# Mutating a minibinder against a KTSC domain-containing protein

## The starting design

The starting design is a 69-residue minibinder that rests mainly on its second helix against a helical face of the target, a KTSC domain-containing protein from a Flavobacteriales bacterium. All structures and binding outcomes here are computed, not measured.

Target sequence: MKKIADSRKLLGTLPSATLQDLSARYKTLMKQHHPDKFTDEKEKAEAESYSKHLIDAYHFLVSIAPETHARNIEEYTLTTGTGAITDWHYQAQTLKLTFGDGTEYEYYHVPSNIYNKFLNNQSSLRFARRHICSSFTRRRLAKKTADEQK

Starting binder sequence: SEEMKEKVKKELEELAKKHGFEPSEAELEIEGFDEFDPGIVEYRFKIPNASKETIEEIKYELDLWIAMQ

Computed backbone of the complex, before any changes:
């Protein structure tokens, strides 16, 4: 999974960066590459593309940050402690879990042997709570509307 | 901050108006602020009659505006 590394490279931040560090770099780079700074149409298009990637990278790094997890820990504990796992998808060491309350999380760098144990466990929820939910970098995925869930 | 919430709401309404919608059609939800950096804003919005393409365009414009605050 290269998304974490690529996002950090784009912002120029270390894994230890705080939310404050991420915000400061994000604002600096956005000011430097804002499309309004360019009059040439090709340069404006390149700046627009760059700023869209920068926005995505910033929001992604915020979503996996330890500070974000700490702010959301009570909700996370309820979701993972009381809900069933209703669906999952695993690809390229990324595991997506869907919980009974409709909330989805992605977990990164999950080795295939852990995923296989999850699949083969008689209690997938208990296994996930013990060995996945607190063990890997994660993010909450955006909630889908009723129409989008169709 | 509450000031930043109002600023974001006002800007979303201006962007909705720019794209041909009434300000009242824009629904904003602020999901969080950083107490130390008020420019960090987590938000969602809806404009029920706007196309997906228009929503993406407004989202980009609002993200740019927020980054400059």
């Amino acid at each position: 999974m290269k998304k974490i590394a690529d996002s950090r490279k784009l912002l120029g931040t270390l894994p230890s960066a705080t939310l404050q560090d991420l915000s400061a770099r994000y604002k600096t780079l956005m000011k430097q590459h804002h499309p309004d700074k360019f009059t040439d149409e090709k340069e404006k298009a390149e700046a627009e593309s760059y700023s869209k990637h920068l926005i995505d990278a910033y929001h992604f790094l915020v979503s996996i940050a330890p500070e974000t997890h700490a702010r959301n820990i009570e909700e996370y504990t309820l979701t993972t402690g009381t809900g069933a796992i209703t669906d999952w998808h695993y690809q390229a060491q990324t595991l997506k879990l869907t919980f009974g309350d409709g909330t989805e999380y992605e977990y990164y760098h999950v080795p295939s042997n852990i995923y296989n144990k999850f699949l083969n466990n008689q209690s997938s929820l208990r296994f996930a709570r013990r060995h996945i939910c607190s063990s890997f970098t994660r993010r909450r995925l955006a909630k889908k509307t009723a129409d989008e869930q169709k | 901050s509450e000031e930043m919430k109002e600023k974001v709401k006002k800007e979303l309404e201006e962007l909705a108006k720019k794209h041909g919608f009434e300000p009242s059609e824009a629904e904003l939800e602020i999901e969080g602020f950083d107490e130390f950096d008020p420019g960090i804003v987590e938000y969602r919005f809806k404009i029920p009659n706007a196309s997906k393409e228009t929503i993406e365009e407004i989202k980009y414009e609002l993200d740019l505006w927020i980054a400059m605050q």

On that helix, Tyr60 lies against the target's Glu48, Lys52 and Ile55 and hydrogen-bonds to its Ser51. The binder's Asp63, Leu64, Ala67 and Met68 together cover target Ile55, Met30, His34, Tyr26 and Lys31. Elsewhere, binder Asp34 forms a salt bridge with target Arg71, Asp37 hydrogen-bonds to target Ser23, and Ile40 touches target Leu19.

Every mutation is in the binder. Each variant is built on and compared with the baseline, the best design up to that point.

## Ser24Glu/Phe36Tyr

Is binding to the target diminished in the Ser24Glu/Phe36Tyr variant?

Prediction: No, it is about the same. Neither loop residue has a stable target contact beforehand, and the variant's placement is too uncertain to say what the added charge and hydroxyl do. The baseline stays.

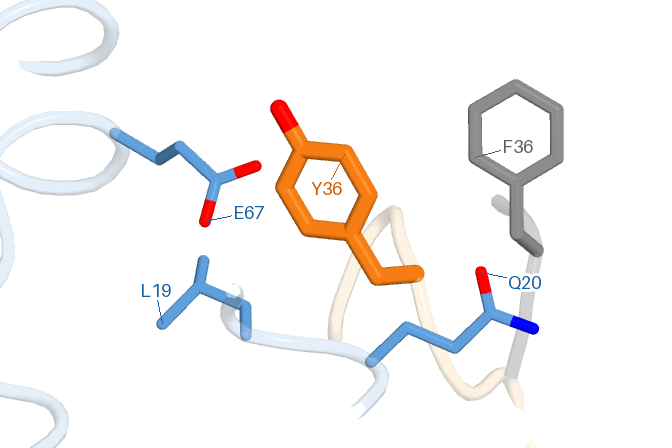
Phe36Tyr with target Leu19, Gln20 and Glu67, showing the old side chain in gray, the new in orange and target residues in blue. The close-ups each come from a single predicted structure, whose polar contacts are dashed; the discussion ignores those that don't recur across predictions.

## Phe33Trp/Tyr43Phe

Could you help me understand how Phe33Trp/Tyr43Phe affects recognition of the target?

Prediction: Recognition improves. The mutations enlarge an aromatic ring on the first strand and remove a hydroxyl on the second, yet neither position holds a steady target contact before or after. Binder Asp63 gains a hydrogen bond to target His59, so the benefit may be indirect, and neither mutation can be credited alone. Both enter the baseline.

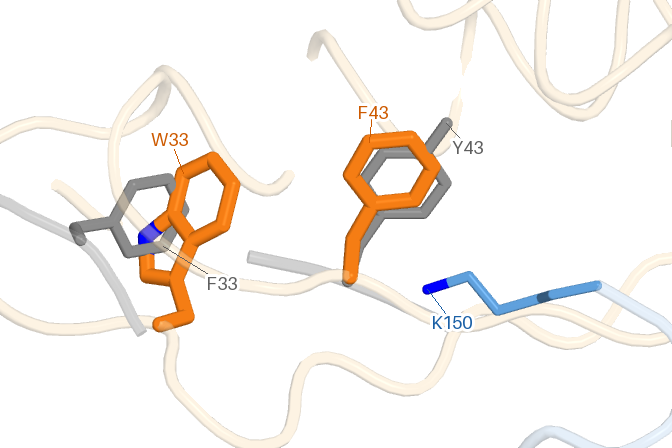
Phe33Trp/Tyr43Phe with target Lys150, the old binder laid onto the new pose.

## Arg44Ala/Ile55Glu

Weaker or stronger: the binder with Arg44Ala/Ile55Glu?

Prediction: Neither. Arg44, on the second strand, leans on target Lys143, a contact the short alanine loses. The binder's helical position 55 stays off the interface with either residue. The pose shifts and binder Tyr60 leaves target Glu48, suggesting that these lost contacts are dispensable. The pair is set aside.

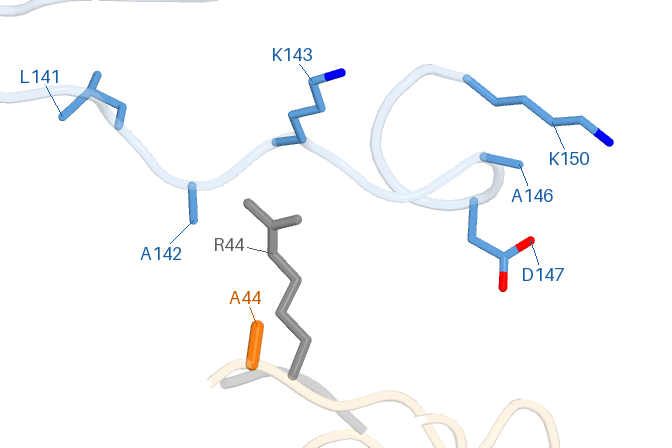
Arg44Ala with target residues including Ala142, Lys143 and Asp147.

## Ile40Val/Phe45His

Say whether Ile40Val/Phe45His raises binding.

Prediction: It doesn't; binding is flat. On the second strand, Ile40 reaches target Leu19 and Val62, while valine, one carbon smaller, keeps neither contact as the pose moves. Position 45 has no stable target partner in either form. Losing this hydrophobic packing brings no apparent net cost, and the baseline is unchanged.

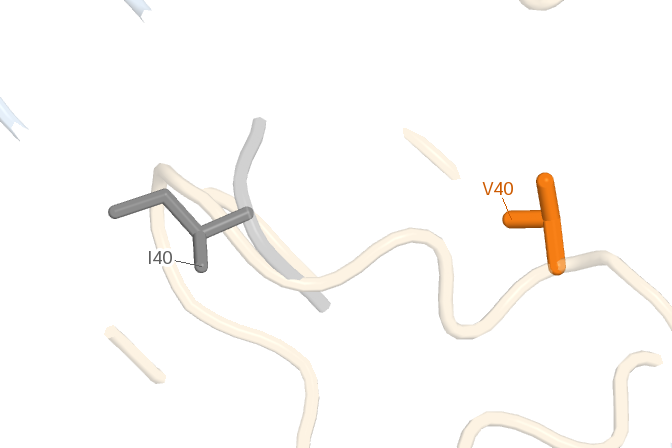
Ile40Val, with the old binder laid onto the new pose and no target residue near enough to draw.

## Phe36Tyr/Tyr60Phe

Is binding diminished in the Phe36Tyr/Tyr60Phe variant?

Prediction: Yes, diminished. Phe60 keeps the tyrosine's packing against target Glu48, Ser51, Lys52 and Ile55, but lacks the hydroxyl for the hydrogen bond to Ser51. Loop position 36 makes no steady contact either way. The missing bond is the likeliest cause, though the paired mutation prevents certainty. Both are dropped.

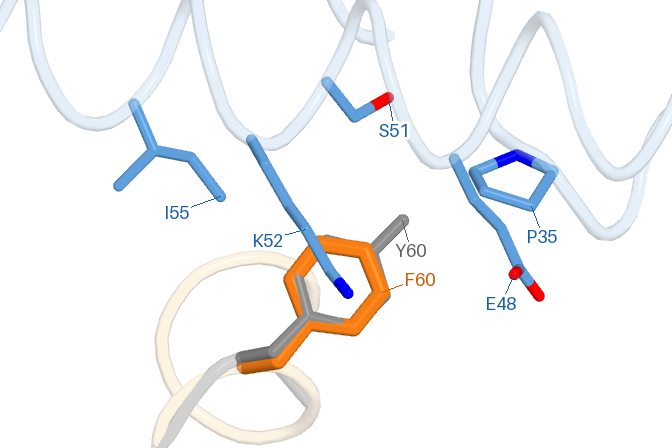
Tyr60Phe with target Pro35, Glu48, Ser51, Lys52 and Ile55.

## Gly39Asp/Ile40Ala

What does Gly39Asp/Ile40Ala do to recognition of the target?

Prediction: Recognition suffers. The backbone hydrogen bond from loop residue Gly39 to target Tyr58 disappears, as does Ile40's packing against target Leu19 and Val62, and the binder shifts. Ile40Val/Phe45His loses that same packing without a predicted penalty, so the trouble may lie in the new charge or the deeper truncation to alanine. Neither is kept.

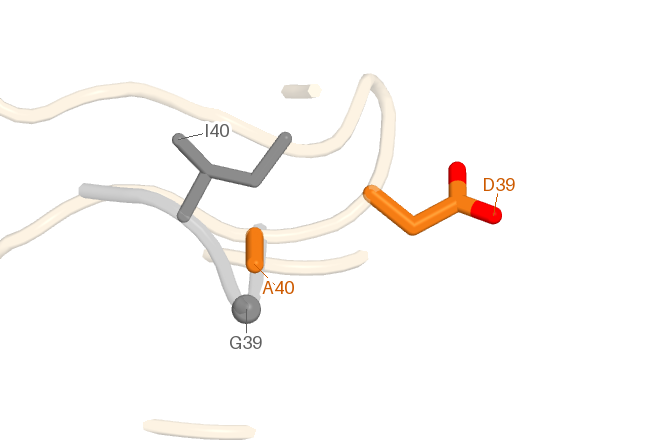
Gly39Asp/Ile40Ala, with the old binder laid onto the new pose and no target residue within drawing range.

## Gly39Pro/Ile40Val

Weaker or stronger: the binder with Gly39Pro/Ile40Val?

Prediction: Stronger. In a shifted pose, position 39 trades its backbone hydrogen bond to target Tyr58 for one to Ser23, while Val40 keeps target Val62 and releases Leu19. Binder Phe36 now settles against target Leu19 and Gln20, and the backbone of binder Asp37 bonds to Gln20.

Proline restricts the backbone and may hold the loop in a shape that suits this target helix, although its effect is not separated from valine's. Both mutations are carried forward.

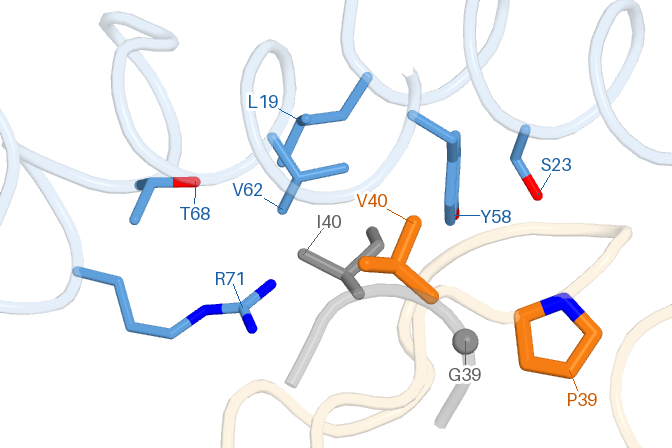
Gly39Pro/Ile40Val with target residues including Leu19, Ser23, Tyr58 and Val62.

## Pro48Lys

Say whether Pro48Lys raises binding.

Prediction: It doesn't; it lowers it. This loop position has no steady target contact with either residue, but the binder loses interactions elsewhere: Glu31's salt bridge with target Arg140, Pro38's backbone bond to target Ser23, and Glu42's packing against target His59. Proline's rigidity may help position the binder from a distance, and Pro48 stays.

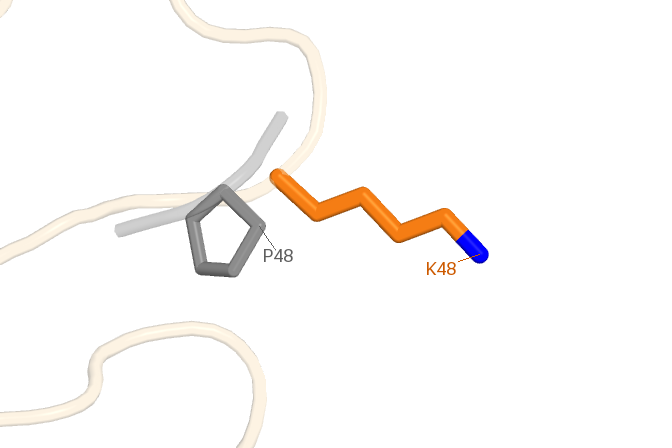
Pro48Lys, with no target residue close enough to show.

## Ser51Asp

Is binding diminished in the Ser51Asp variant?

Prediction: No, it is undiminished, and no better. The binder's loop position 51 has no stable hold on the target as serine or aspartate, so the new charge finds no partner there. Binder Pro39 loses its backbone bond to target Ser23, apparently without cost. The mutation is not adopted.

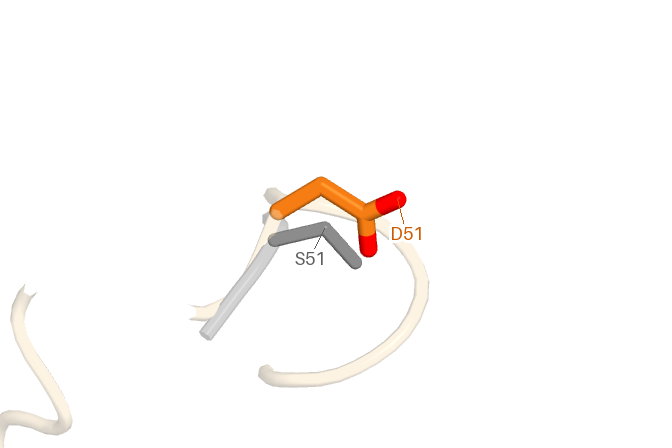
Ser51Asp in the binder, with no target residue near enough to draw.

## Gly32Ile

How does Gly32Ile affect the binder's recognition of the target?

Prediction: Recognition improves greatly. The contacts do not explain why: Gly32's backbone hydrogen bond to target Arg71 goes, Ile32 makes no steady target contact, and binder Pro39 loses its bond to target Ser23.

Position 32 lies in the first strand, where a beta-branched residue generally suits the backbone better than flexible glycine. Isoleucine may therefore steady the strand that carries Trp33. This variant becomes the baseline.

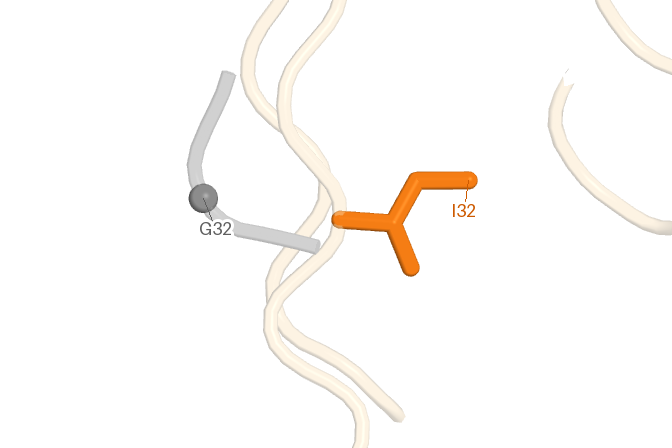
Gly32Ile, with the old binder laid onto the new pose and no target residue close enough to appear.

## Asp37Ser

Weaker or stronger: the binder with Asp37Ser?

Prediction: Neither. This loop residue hydrogen-bonds to target Gln20 through its backbone, and serine does the same. That probably explains why the negative charge can go without consequence. The baseline keeps Asp37.

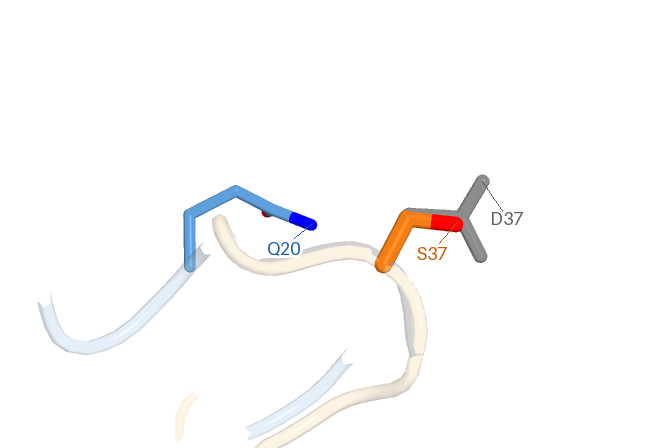
Asp37Ser with target Gln20.

## Glu42Ile

Say whether Glu42Ile raises binding.

Prediction: It doesn't; binding holds level. From the second strand, Glu42 hydrogen-bonds to target His59 and lies against His59 and Val62. Isoleucine cannot make that bond and only grazes Val62, which binder Trp33 also leaves. New packing of binder Lys46 against target Glu148 and binder Asp63 against His59 may compensate. Glu42 remains.

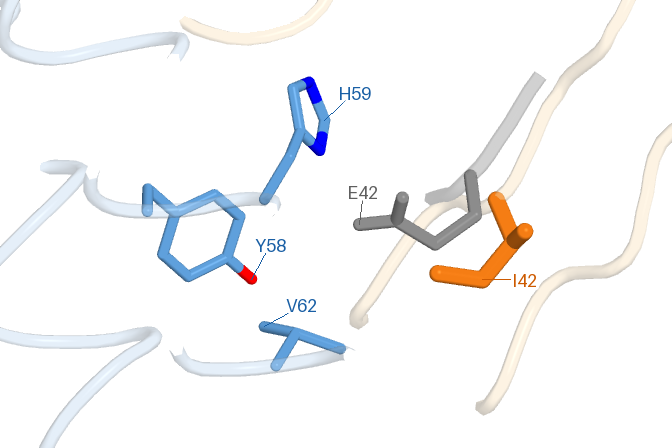
Glu42Ile with target Tyr58, His59 and Val62.

## Phe36Gln

Is binding diminished in the Phe36Gln variant?

Prediction: No, it is essentially unchanged. Glutamine covers target Leu19 and Gln20 as phenylalanine does, so this loop site seems not to require an aromatic ring. Binder Pro38 loses touch with target Ala24, and Lys46 loses its salt bridge with target Glu148, with no evident penalty. The baseline stands.

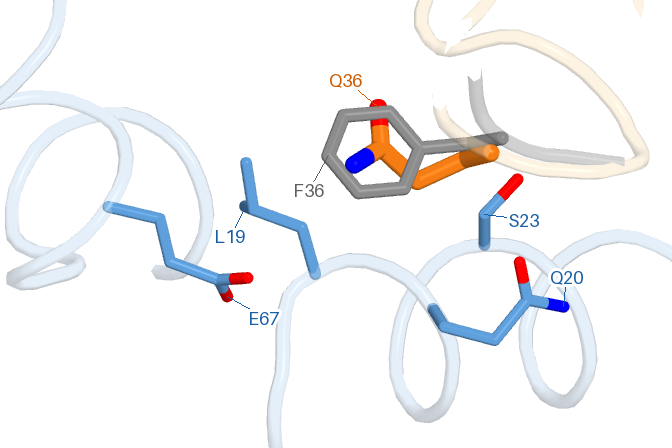
Phe36Gln with target Leu19, Gln20, Ser23 and Glu67.

## Trp33Tyr/Gln69Tyr

Could you explain the effect of Trp33Tyr/Gln69Tyr on recognition?

Prediction: Recognition looks essentially the same. In the current baseline, strand residue Trp33 spans target Leu19, Val62, Thr68 and Arg71. The smaller tyrosine keeps only Leu19 and Arg71, while binder Val40 picks up Val62, perhaps making up for the loss. At the binder's tail, Gln69's glancing contact with target Lys27 becomes a backbone hydrogen bond from Tyr69. Neither mutation is retained.

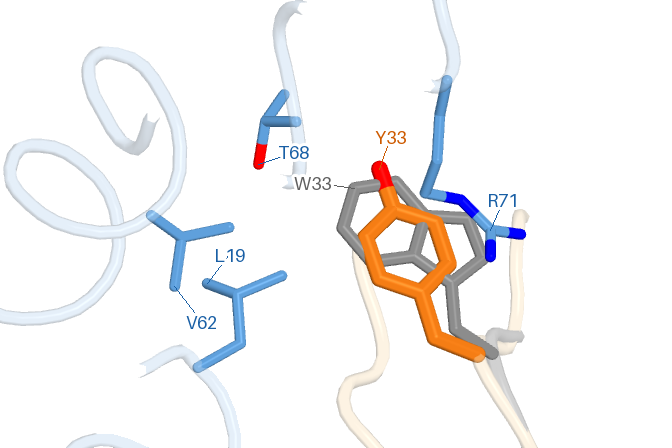
Trp33Tyr with target Leu19, Val62, Thr68 and Arg71.

## Asp37Glu

Weaker or stronger: the binder with Asp37Glu?

Prediction: Neither. Glutamate lengthens the acidic side chain and preserves the backbone bond to target Gln20. Together with the serine result, this suggests that the loop's placement matters more here than side-chain length or charge. Asp37 stays.

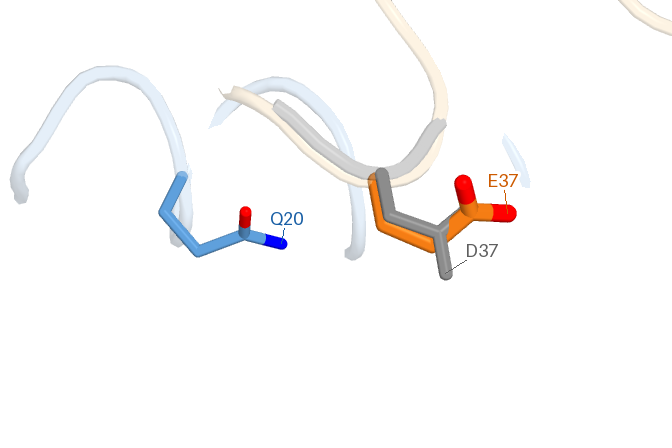
Asp37Glu with target Gln20.

## Lys46Leu

Say whether Lys46Leu raises binding.

Prediction: It doesn't; binding is flat. Lys46, on the second strand, forms a salt bridge with target Glu148, whereas uncharged leucine merely brushes target Thr145. The bridge lies near the end of the target chain and may add little because water competes for exposed charges. The baseline is unchanged.

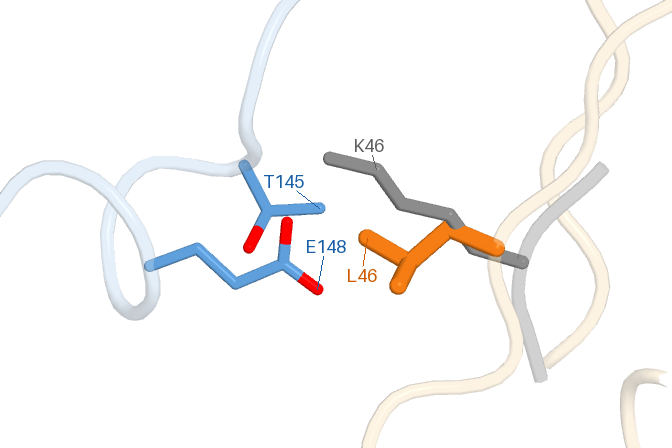
Lys46Leu with target Thr145 and Glu148.

## Gln69Tyr

Is binding diminished in the Gln69Tyr variant?

Prediction: No, it stays about level. The terminal residue again goes from grazing target Lys27 to bonding with it through the backbone. Meanwhile, binder Lys46 loses its bridge to target Glu148, and Met68 leaves target Met30. The gain and losses may cancel, or all may be minor. The mutation is left out.

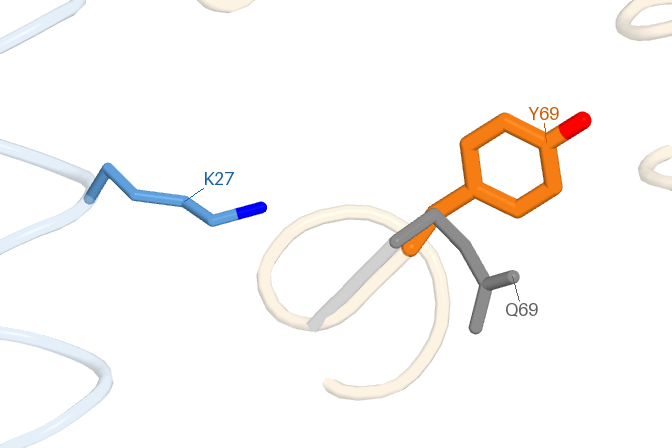
Gln69Tyr with target Lys27.

## The final design

The best design overall carries Gly32Ile/Phe33Trp/Gly39Pro/Ile40Val/Tyr43Phe. It is predicted to bind far better than the start, with a confidently modelled interface.

Final binder sequence: SEEMKEKVKKELEELAKKHGFEPSEAELEIEIWDEFDPPVVEFRFKIPNASKETIEEIKYELDLWIAMQ

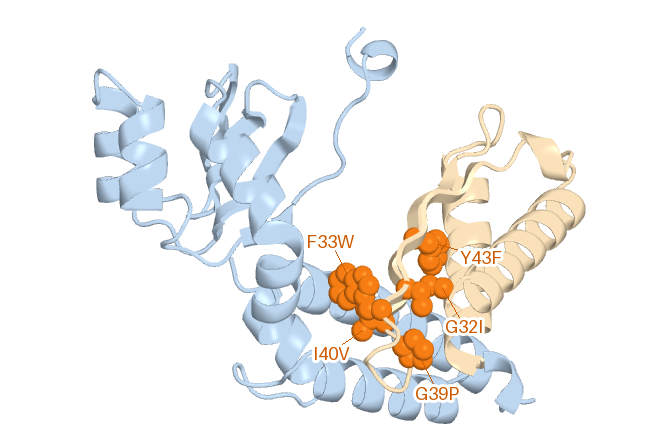
The final complex, with the target in pale blue, the binder in pale orange and side chains that differ from the start as orange spheres.

## What this target wants from a binder

The predictions favor a binder whose second helix lies along the target's helical face. Tyrosine is preferred at binder position 60, apparently because it both packs against target Lys52 and Ile55 and hydrogen-bonds to target Ser51. Binder Asp63 supplies a polar partner for target His59, while the nonpolar Leu64, Ala67 and Met68 gather around target Met30. These last residues are never mutated, so only their modelled contacts support them.

The strands and their connecting loop carry most of the remaining interface. An aromatic side chain at binder position 33 covers target Leu19 and Arg71, binder Glu35 pairs with Arg71, and binder Pro38 rests against target Ser23, Ala24 and Lys27. The predictions also favor residues likely to steady the binder's shape: isoleucine at 32 above all, proline at 48, and proline at 39 together with valine at 40.

Binder positions 36, 37, 42 and 46 touch the target but accept quite different side chains in the final design's setting without a predicted gain or loss. The changes to avoid, going by the predictions, are Pro48Lys, Gly39Asp/Ile40Ala and Phe36Tyr/Tyr60Phe, which probably loosen a loop, disturb its seating and remove a useful hydroxyl, respectively.